Variants of an antibody Fv against a Rhodospirillales histidine kinase

The target is a histidine kinase from Rhodospirillales, possibly a single domain of it: MTRILLSSANPSGKRTEEILSEIRSDLLVRMVGYGQDPRREMRAILDNNVRILGLLTEAIRLAEENSRVLDQG

The starting Fv, numbered sequentially along each chain, is: VH: EVQLVESGGGLVQPGRSLRLSCAASGFTFDDYFMNWVRQAPGKGLEWVSGISSKSDFISYADSVQGRFTISRDNGKNSLYLQMNSLRAEDTALYFCAKTEGGRGLLGGMDVWGQGTMVTVSS VL: QSELTQPRSVSGSPGQSVTISCTGSSSNIGAHLYVHWYQQHPGKAPKLLISGNSNRPSGVPDRFSGSKSGNTASLTISGLQAEDEADYYCQSLDTRIDVHVFGTGTDVTVL

Co-folded model of the target and the binder:
Amino acid sequence: MTRILLSSANPSGKRTEEILSEIRSDLLVRMVGYGQDPRREMRAILDNNVRILGLLTEAIRLAEENSRVLDQG
Amino acid sequence: EVQLVESGGGLVQPGRSLRLSCAASGFTFDDYFMNWVRQAPGKGLEWVSGISSKSDFISYADSVQGRFTISRDNGKNSLYLQMNSLRAEDTALYFCAKTEGGRGLLGGMDVWGQGTMVTVSS
Amino acid sequence: QSELTQPRSVSGSPGQSVTISCTGSSSNIGAHLYVHWYQQHPGKAPKLLISGNSNRPSGVPDRFSGSKSGNTASLTISGLQAEDEADYYCQSLDTRIDVHVFGTGTDVTVL
Repeated sequence: MTRILLSSANPSGKRTEEILSEIRSDLLVRMVGYGQDPRREMRAILDNNVRILGLLTEAIRLAEENSRVLDQG
Repeated sequence: EVQLVESGGGLVQPGRSLRLSCAASGFTFDDYFMNWVRQAPGKGLEWVSGISSKSDFISYADSVQGRFTISRDNGKNSLYLQMNSLRAEDTALYFCAKTEGGRGLLGGMDVWGQGTMVTVSS
Repeated sequence: QSELTQPRSVSGSPGQSVTISCTGSSSNIGAHLYVHWYQQHPGKAPKLLISGNSNRPSGVPDRFSGSKSGNTASLTISGLQAEDEADYYCQSLDTRIDVHVFGTGTDVTVL
């Protein structure tokens, strides 16, 4: 039985792609403040966050594919 | 001088493919998020796709997802758009645009090319 | 597909002020993300006019100003001049789909 994810045993849960999309959206908003910080260390943090956005986008695509397959049944 | 020059547009039939190129000069291409923006004749601007400096974040407008592929070659200072399964509604002037530095993907597009025209018609 | 709503046209006499609204939603303008503005003369590429809600890039006259409140951003042109006759677009990121969205565009006419 999942604790967070949607299933027949947890009908109030969320799909994987929904949770990941919420995290990605929050990260985008937080990056507004990072871009305004002049410290050199913040460039590396911004670069890591761009990469995290890319990884989240790929994970969301895969989770959406799984949902399409499962919804067919 | 900072310059973007698009090429590869033309007249094609629906269902065919085109590859657009954008040559960059006068700035450190590797440092910037790059974009494709299109404008149908007599219509407004529509963002099509964007790519981070290291190609580790890429996004597409819903209208082109699955049909278009953005890429870049930082060694050649070039941005590309592979357009497959073209439709009449893809008819537009396609601009290459550079995002301003300092805000990552959140900045405005501070340098634009002149555009290359794509016409999709029977 | 998301887009930001702008008035189709605004007009003013030389020397007057005009204001262009740009209305979005809580997933774009209302999400505390930046709004940018572009000017486009006929047959030309767009030009970045305002970035980061209110910042004027180098070379943009100080008669152009931008602001944002809630789901709405505004561009004000004070001291309207003939060369300000152009199309104007706002732009924001949309957090639901992680894409940039443009406004519908506003044609500014100088009477």

All structures and outcomes here are computed rather than measured, so every effect on binding is a prediction.

What does light-chain D98Y do in CDR-L3? The candidate underperforms the starting design in silico. Asp98 lies against target Arg24 and forms a salt bridge with it, whereas the tyrosine version cannot be placed reliably. Lost charge and added bulk are both possible causes.

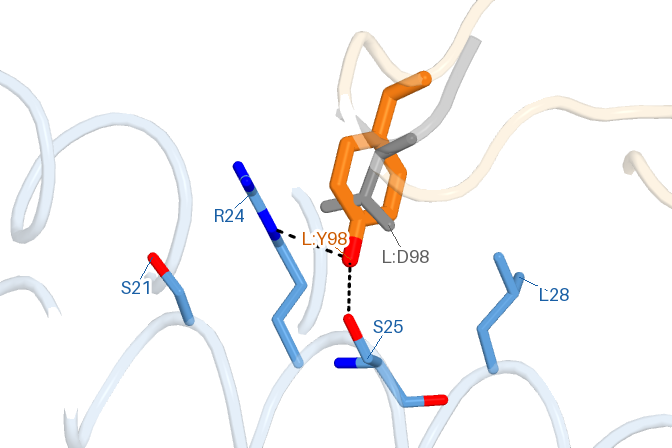
Light-chain D98Y, with the old side chain gray, the new one orange, and target Ser21, Arg24, Ser25 and Leu28 blue. Each close-up shows one of several predicted models, with close polar atoms joined by dashes; a bond that most other predictions lack is treated as absent in the text.

How does light-chain T95V, in the same loop, compare? It scores far below the starting design, which remains the running best. Thr95 rests on target Ser25 and shares a backbone hydrogen bond with it, while valine's contacts are uncertain. The two side chains are similar in shape, so threonine's hydroxyl may help hold the loop in place.

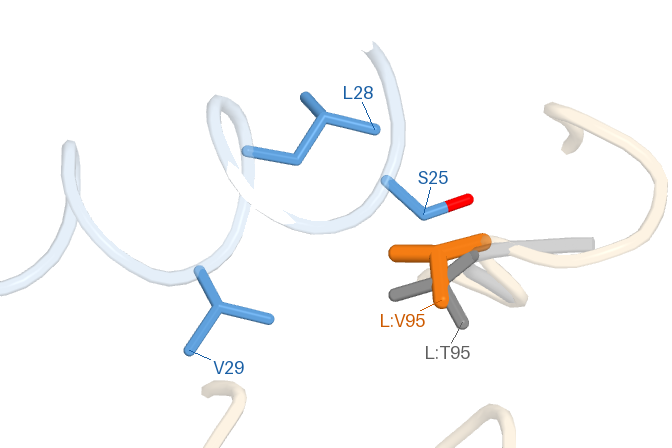
Light-chain T95V, overlaid on the earlier design's pose, near target Ser25, Leu28 and Val29.

What comes of heavy-chain D56L + light-chain Y34F? This candidate is expected to be a weaker binder than the running best. Asp56 in CDR-H2 sits against target Arg51, and Tyr34 in CDR-L1 covers target Val32 while hydrogen bonding to Gln36. Both replacements remove polar groups, and phenylalanine cannot make that side-chain bond. No dependable pose emerges, and the loss cannot be assigned to either alone.

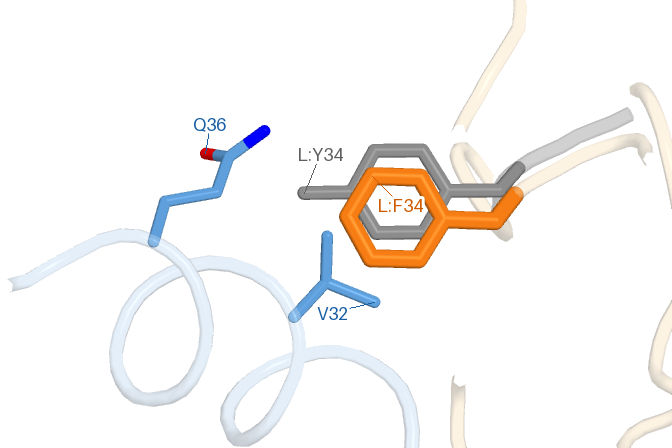
Light-chain Y34F beside target Val32 and Gln36.

And heavy-chain D56T on its own? It is inferior to the running best by the score. Threonine's placement is unresolved, but it is still small and polar, which suggests that aspartate's negative charge is useful next to target Arg51.

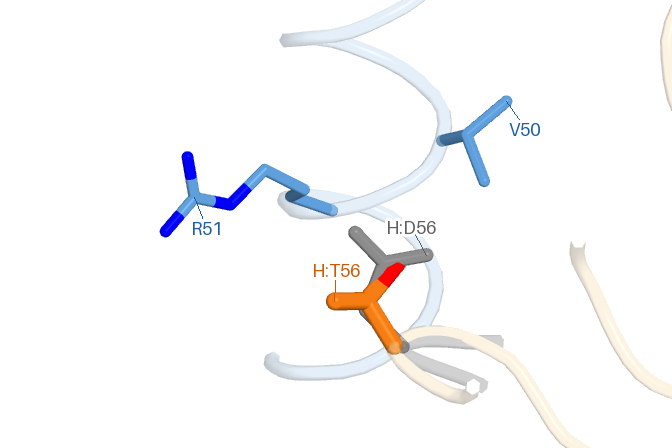
Heavy-chain D56T beside target Val50 and Arg51.

Where does heavy-chain D56K + light-chain Y34F stand? It scores far below the running best, and its binding mode is unclear. The hydroxyl that meets target Gln36 is again missing. Lysine fares worse than leucine does alongside the same Y34F, plausibly because it brings a positive charge toward target Arg51.

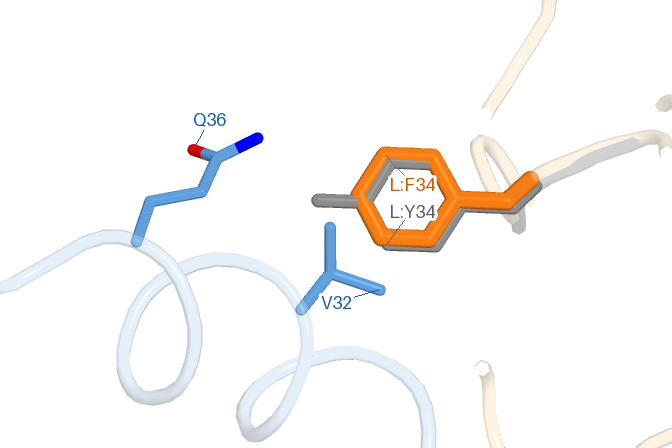
Light-chain Y34F, superimposed on the earlier design's pose, with target Val32 and Gln36.

What happens with heavy-chain L106F + light-chain H32G? The pair outperforms the starting design in silico and becomes the running best. In CDR-H3, Leu106 contacts target Met31 and Val32, and Phe106 keeps both while reaching Leu28. In CDR-L1, Gly32 only grazes target Val32, as histidine does, and neighboring Leu33 loses its contact with target Val29. Fuller coverage of a hydrophobic patch by the ring is a reasonable explanation, though neither replacement is tested alone.

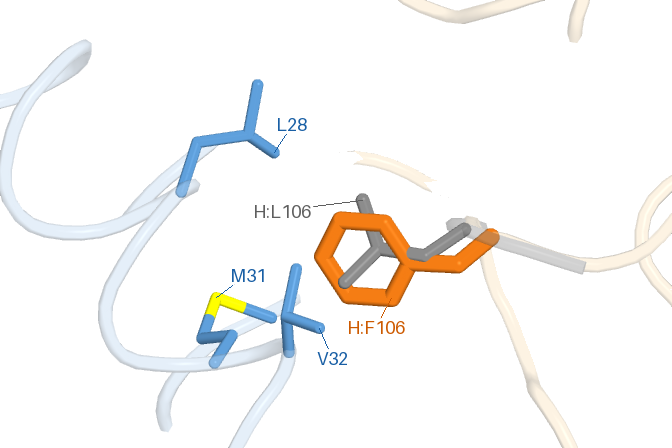
Heavy-chain L106F against target Leu28, Met31 and Val32.

What is the effect of light-chain I97G in CDR-L3? The candidate is superior by the score, so Gly97 joins the running best. Ile97 has no lasting contact with the target, while glycine brushes Arg24, and light-chain Leu33 and Asp98 both gain packing against target Leu28. Removing an unused branched side chain may let the surrounding residues settle closer.

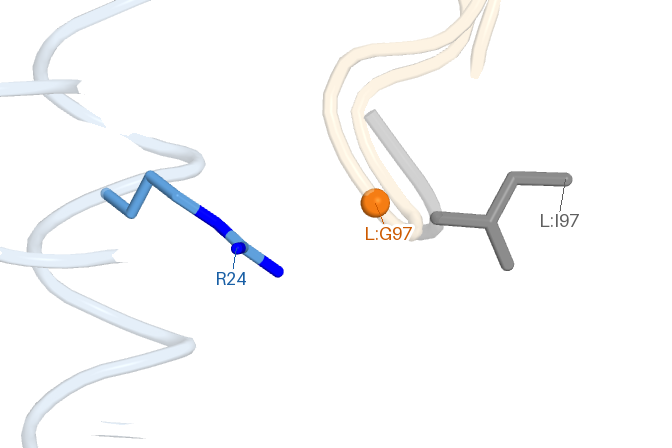
Light-chain I97G near target Arg24.

How does light-chain D98F fare on this background? It underperforms the running best by a wide margin in silico. Phenylalanine keeps aspartate's contacts with target Arg24 and Leu28 and adds Leu53, and light-chain Thr95 now reaches target Leu28. These added contacts do not explain the drop. Together with the tyrosine result, it suggests that an aromatic ring fits poorly here.

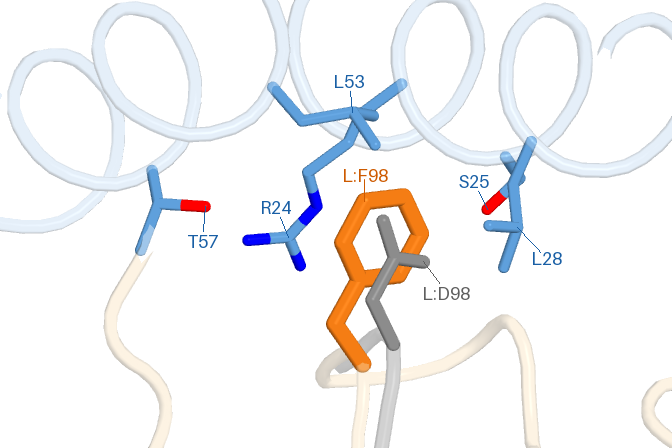
Light-chain D98F among target Arg24, Ser25, Leu28, Leu53 and Thr57.

What about light-chain T95N + D98F? A much weaker binder than the running best is expected. Thr95 meets target Ser25 and Asp98 meets target Arg24 and Leu28, but neither new residue can be located with confidence. Since D98F is already very costly alone, asparagine's own effect is unknown, beyond offering no rescue.

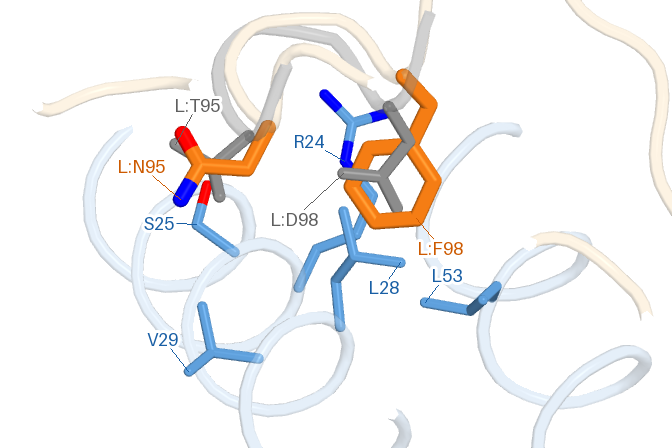
Light-chain T95N + D98F with target Arg24, Ser25, Leu28, Val29 and Leu53.

How does heavy-chain D56G + light-chain D98F turn out? By the score it is far inferior to the running best. It removes the aspartates that lie against target Arg51 and Arg24, and the modeled complex has no settled arrangement. The phenylalanine could account for the loss, leaving glycine's share open.

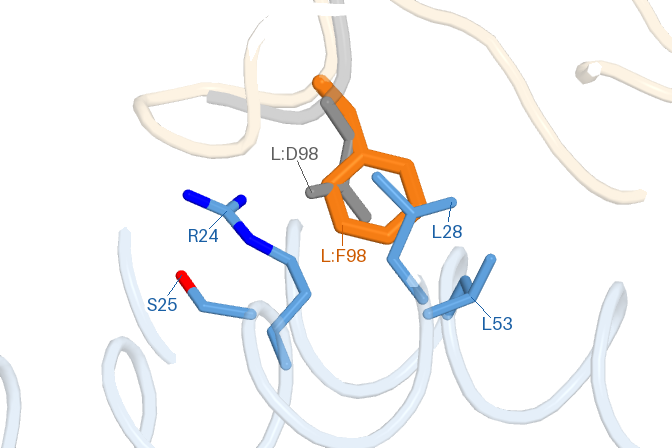
Light-chain D98F, laid onto the earlier design's pose, near target Arg24, Ser25, Leu28 and Leu53.

What follows from heavy-chain D56G + light-chain G97N? This candidate also scores far below the running best, without a trustworthy pose. One replacement deletes the side chain facing target Arg51, and the other restores a side chain where glycine skims target Arg24. Lost contact, a less adaptable CDR-L3 or both could be responsible.

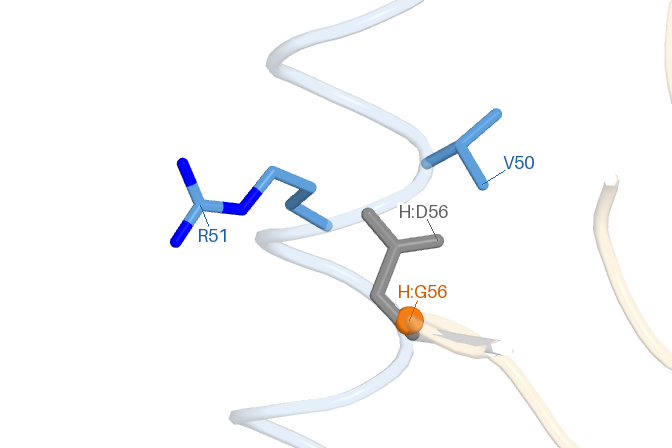
Heavy-chain D56G next to target Val50 and Arg51.

What does the charge reversal light-chain D94K bring? It scores about level with the running best and is not carried forward. Either residue at this CDR-L3 position makes only glancing contact with target Leu28. Light-chain Thr95 loses its backbone hydrogen bond to target Ser25, and light-chain Asp98 loses its packing on target Arg24 and Leu28, yet the outcome does not reflect those losses.

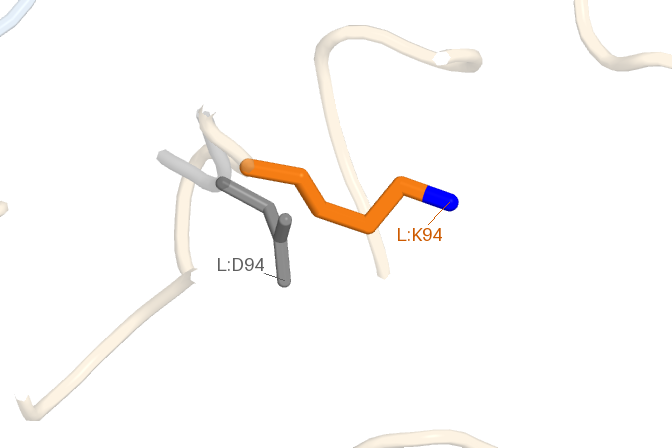
Light-chain D94K, with no target residue near enough to be drawn.

How does heavy-chain D56E + F57V perform in CDR-H2? It underperforms the running best heavily in silico. Asp56 adjoins target Arg51, and Phe57 lies across target Val50, Leu53 and Gly54, while the new contacts are undetermined. A glycine in a helix leaves room for a flat ring, which valine probably cannot fill. Glutamate keeps the charge but is longer, and may contribute too.

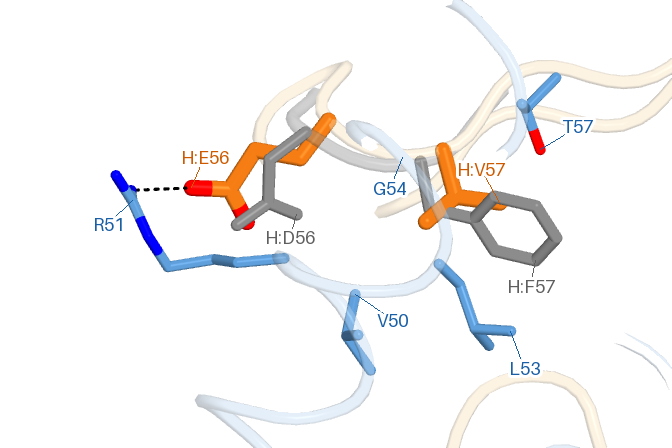
Heavy-chain D56E + F57V with target Val50, Arg51, Leu53, Gly54 and Thr57.

What results from light-chain A31W + G97Y? The candidate is expected to bind far more weakly than the running best. Ala31 in CDR-L1 just reaches target Val29, as Gly97 does target Arg24. Large rings at these edges may crowd the interface, although there is no reliable pose to confirm it.

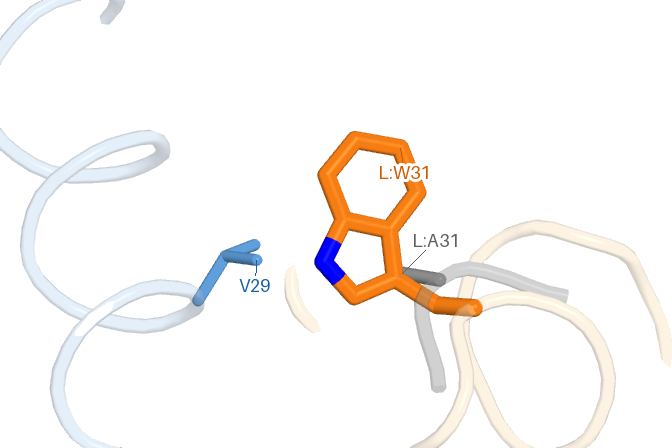
Light-chain A31W beside target Val29.

Where does heavy-chain S52N + F57Y land? It scores below the running best. In CDR-H2, Asn52 presses on target Val50 where serine hardly touches it, and Tyr57 keeps phenylalanine's contacts with target Val50, Leu53 and Gly54. Light-chain Asp98 also regains a salt bridge to target Arg24 that the running best lacks. The contacts give no clear cause, but placing extra polar groups on a nonpolar patch may carry a cost.

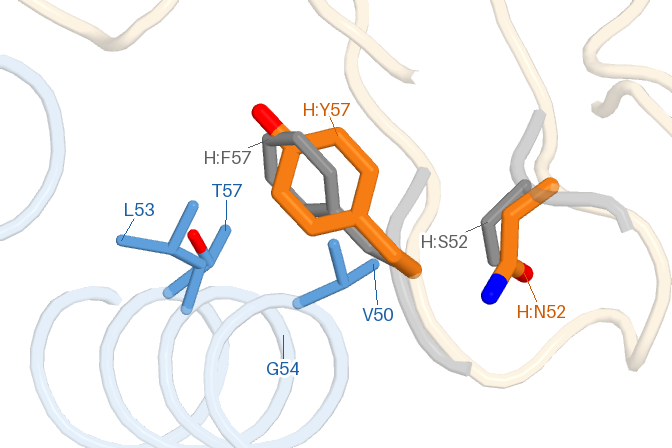
Heavy-chain S52N + F57Y against target Val50, Leu53, Gly54 and Thr57.

What does heavy-chain F33A + light-chain A31S do? It is inferior to the running best by the score. Phe33 in CDR-H1 leans on target Val50, a contact alanine does not sustain, while Ser31 stays at the fringe of target Val29. Light-chain Leu33 also lets go of target Leu28. Salt bridges appear from heavy-chain Lys54 to target Asp47 and from light-chain Asp98 to target Arg24, but they apparently do not offset the lost hydrophobic packing.

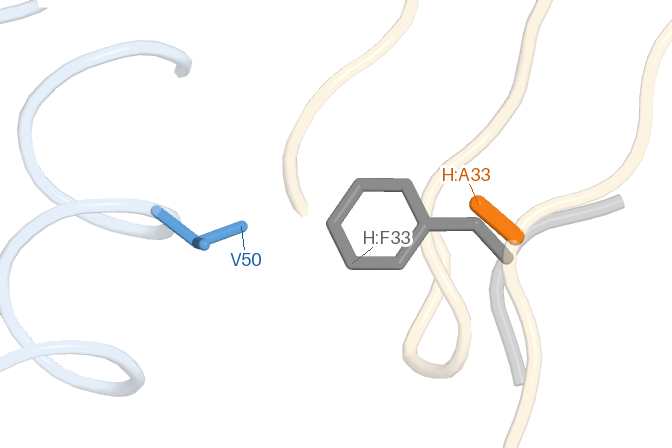
Heavy-chain F33A near target Val50.

How does light-chain G32V compare? It scores far below the running best. Valine lightly touches target Val29 as well as Val32, and light-chain Leu33 comes off target Leu28. In CDR-L3, Thr95 gains contact with target Leu28 and Asp98 bridges to target Arg24. A branched side chain may distort CDR-L1 where glycine fits easily, though the contacts alone do not account for so large a loss.

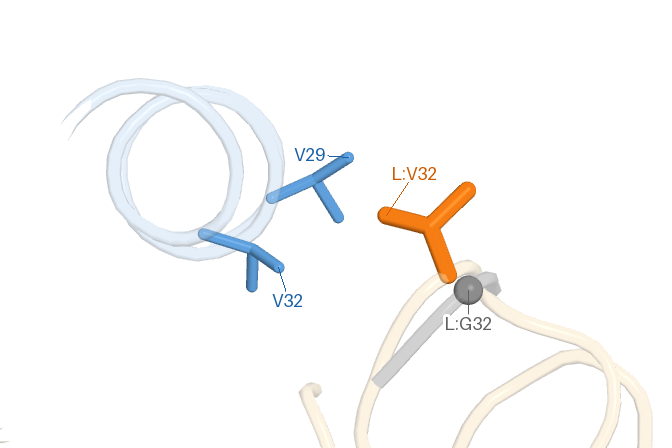
Light-chain G32V beside target Val29 and Val32.

What happens with light-chain D98V? It outperforms the running best in silico and is kept. Valine contacts target Arg24 and Leu28 just as aspartate does, and the running best has no salt bridge here to lose. A compact nonpolar side chain probably suits Leu28 and the aliphatic stem of Arg24, without the bulk of phenylalanine or tyrosine.

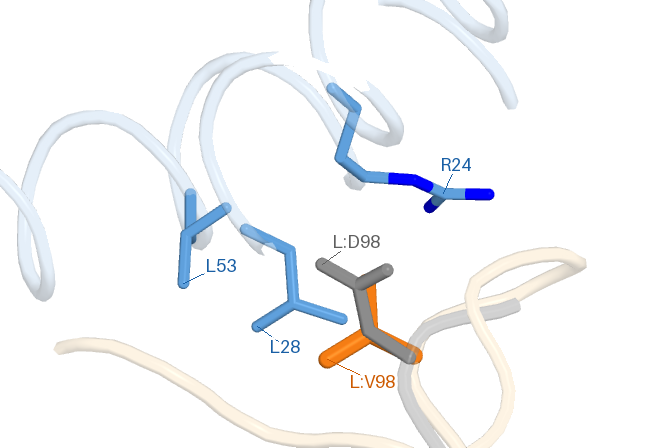
Light-chain D98V with target Arg24, Leu28 and Leu53.

The best design overall carries heavy-chain L106F and light-chain H32G + I97G + D98V. It scores far above the start, with a moderately confident predicted interface: VH: EVQLVESGGGLVQPGRSLRLSCAASGFTFDDYFMNWVRQAPGKGLEWVSGISSKSDFISYADSVQGRFTISRDNGKNSLYLQMNSLRAEDTALYFCAKTEGGRGLFGGMDVWGQGTMVTVSS VL: QSELTQPRSVSGSPGQSVTISCTGSSSNIGAGLYVHWYQQHPGKAPKLLISGNSNRPSGVPDRFSGSKSGNTASLTISGLQAEDEADYYCQSLDTRGVVHVFGTGTDVTVL

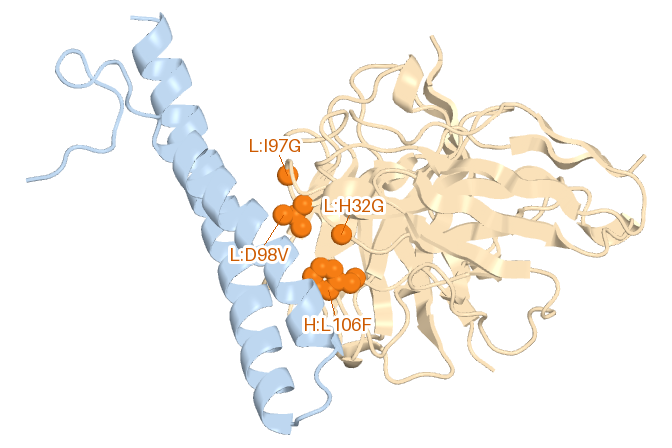
The whole final complex, with the target pale blue, the binder pale orange and side chains that differ from the start as orange spheres.

What does this target want from a binder? The predictions favor hydrophobic coverage of two helical patches. On one, heavy-chain Phe106 spans target Leu28, Met31 and Val32, with light-chain Leu33 and a compact Val98 also on Leu28. On the other, heavy-chain Phe57 covers target Val50, Leu53 and Gly54, with heavy-chain Phe33 joining it on Val50. Around these, they favor heavy-chain Asp56 by target Arg51, light-chain Thr95 by target Ser25, and glycine at light-chain positions 32 and 97. Light-chain Tyr34 supplies a hydrogen bond to target Gln36, though its value is never isolated.

The predictions disfavor aromatic rings at light-chain 98, valine at light-chain 32 or 95, and neutral or positive residues at heavy-chain 56. Candidates that shrink heavy-chain Phe33 or Phe57 also lose ground, each alongside another replacement. Extra contacts or salt bridges do not by themselves make a stronger predicted binder.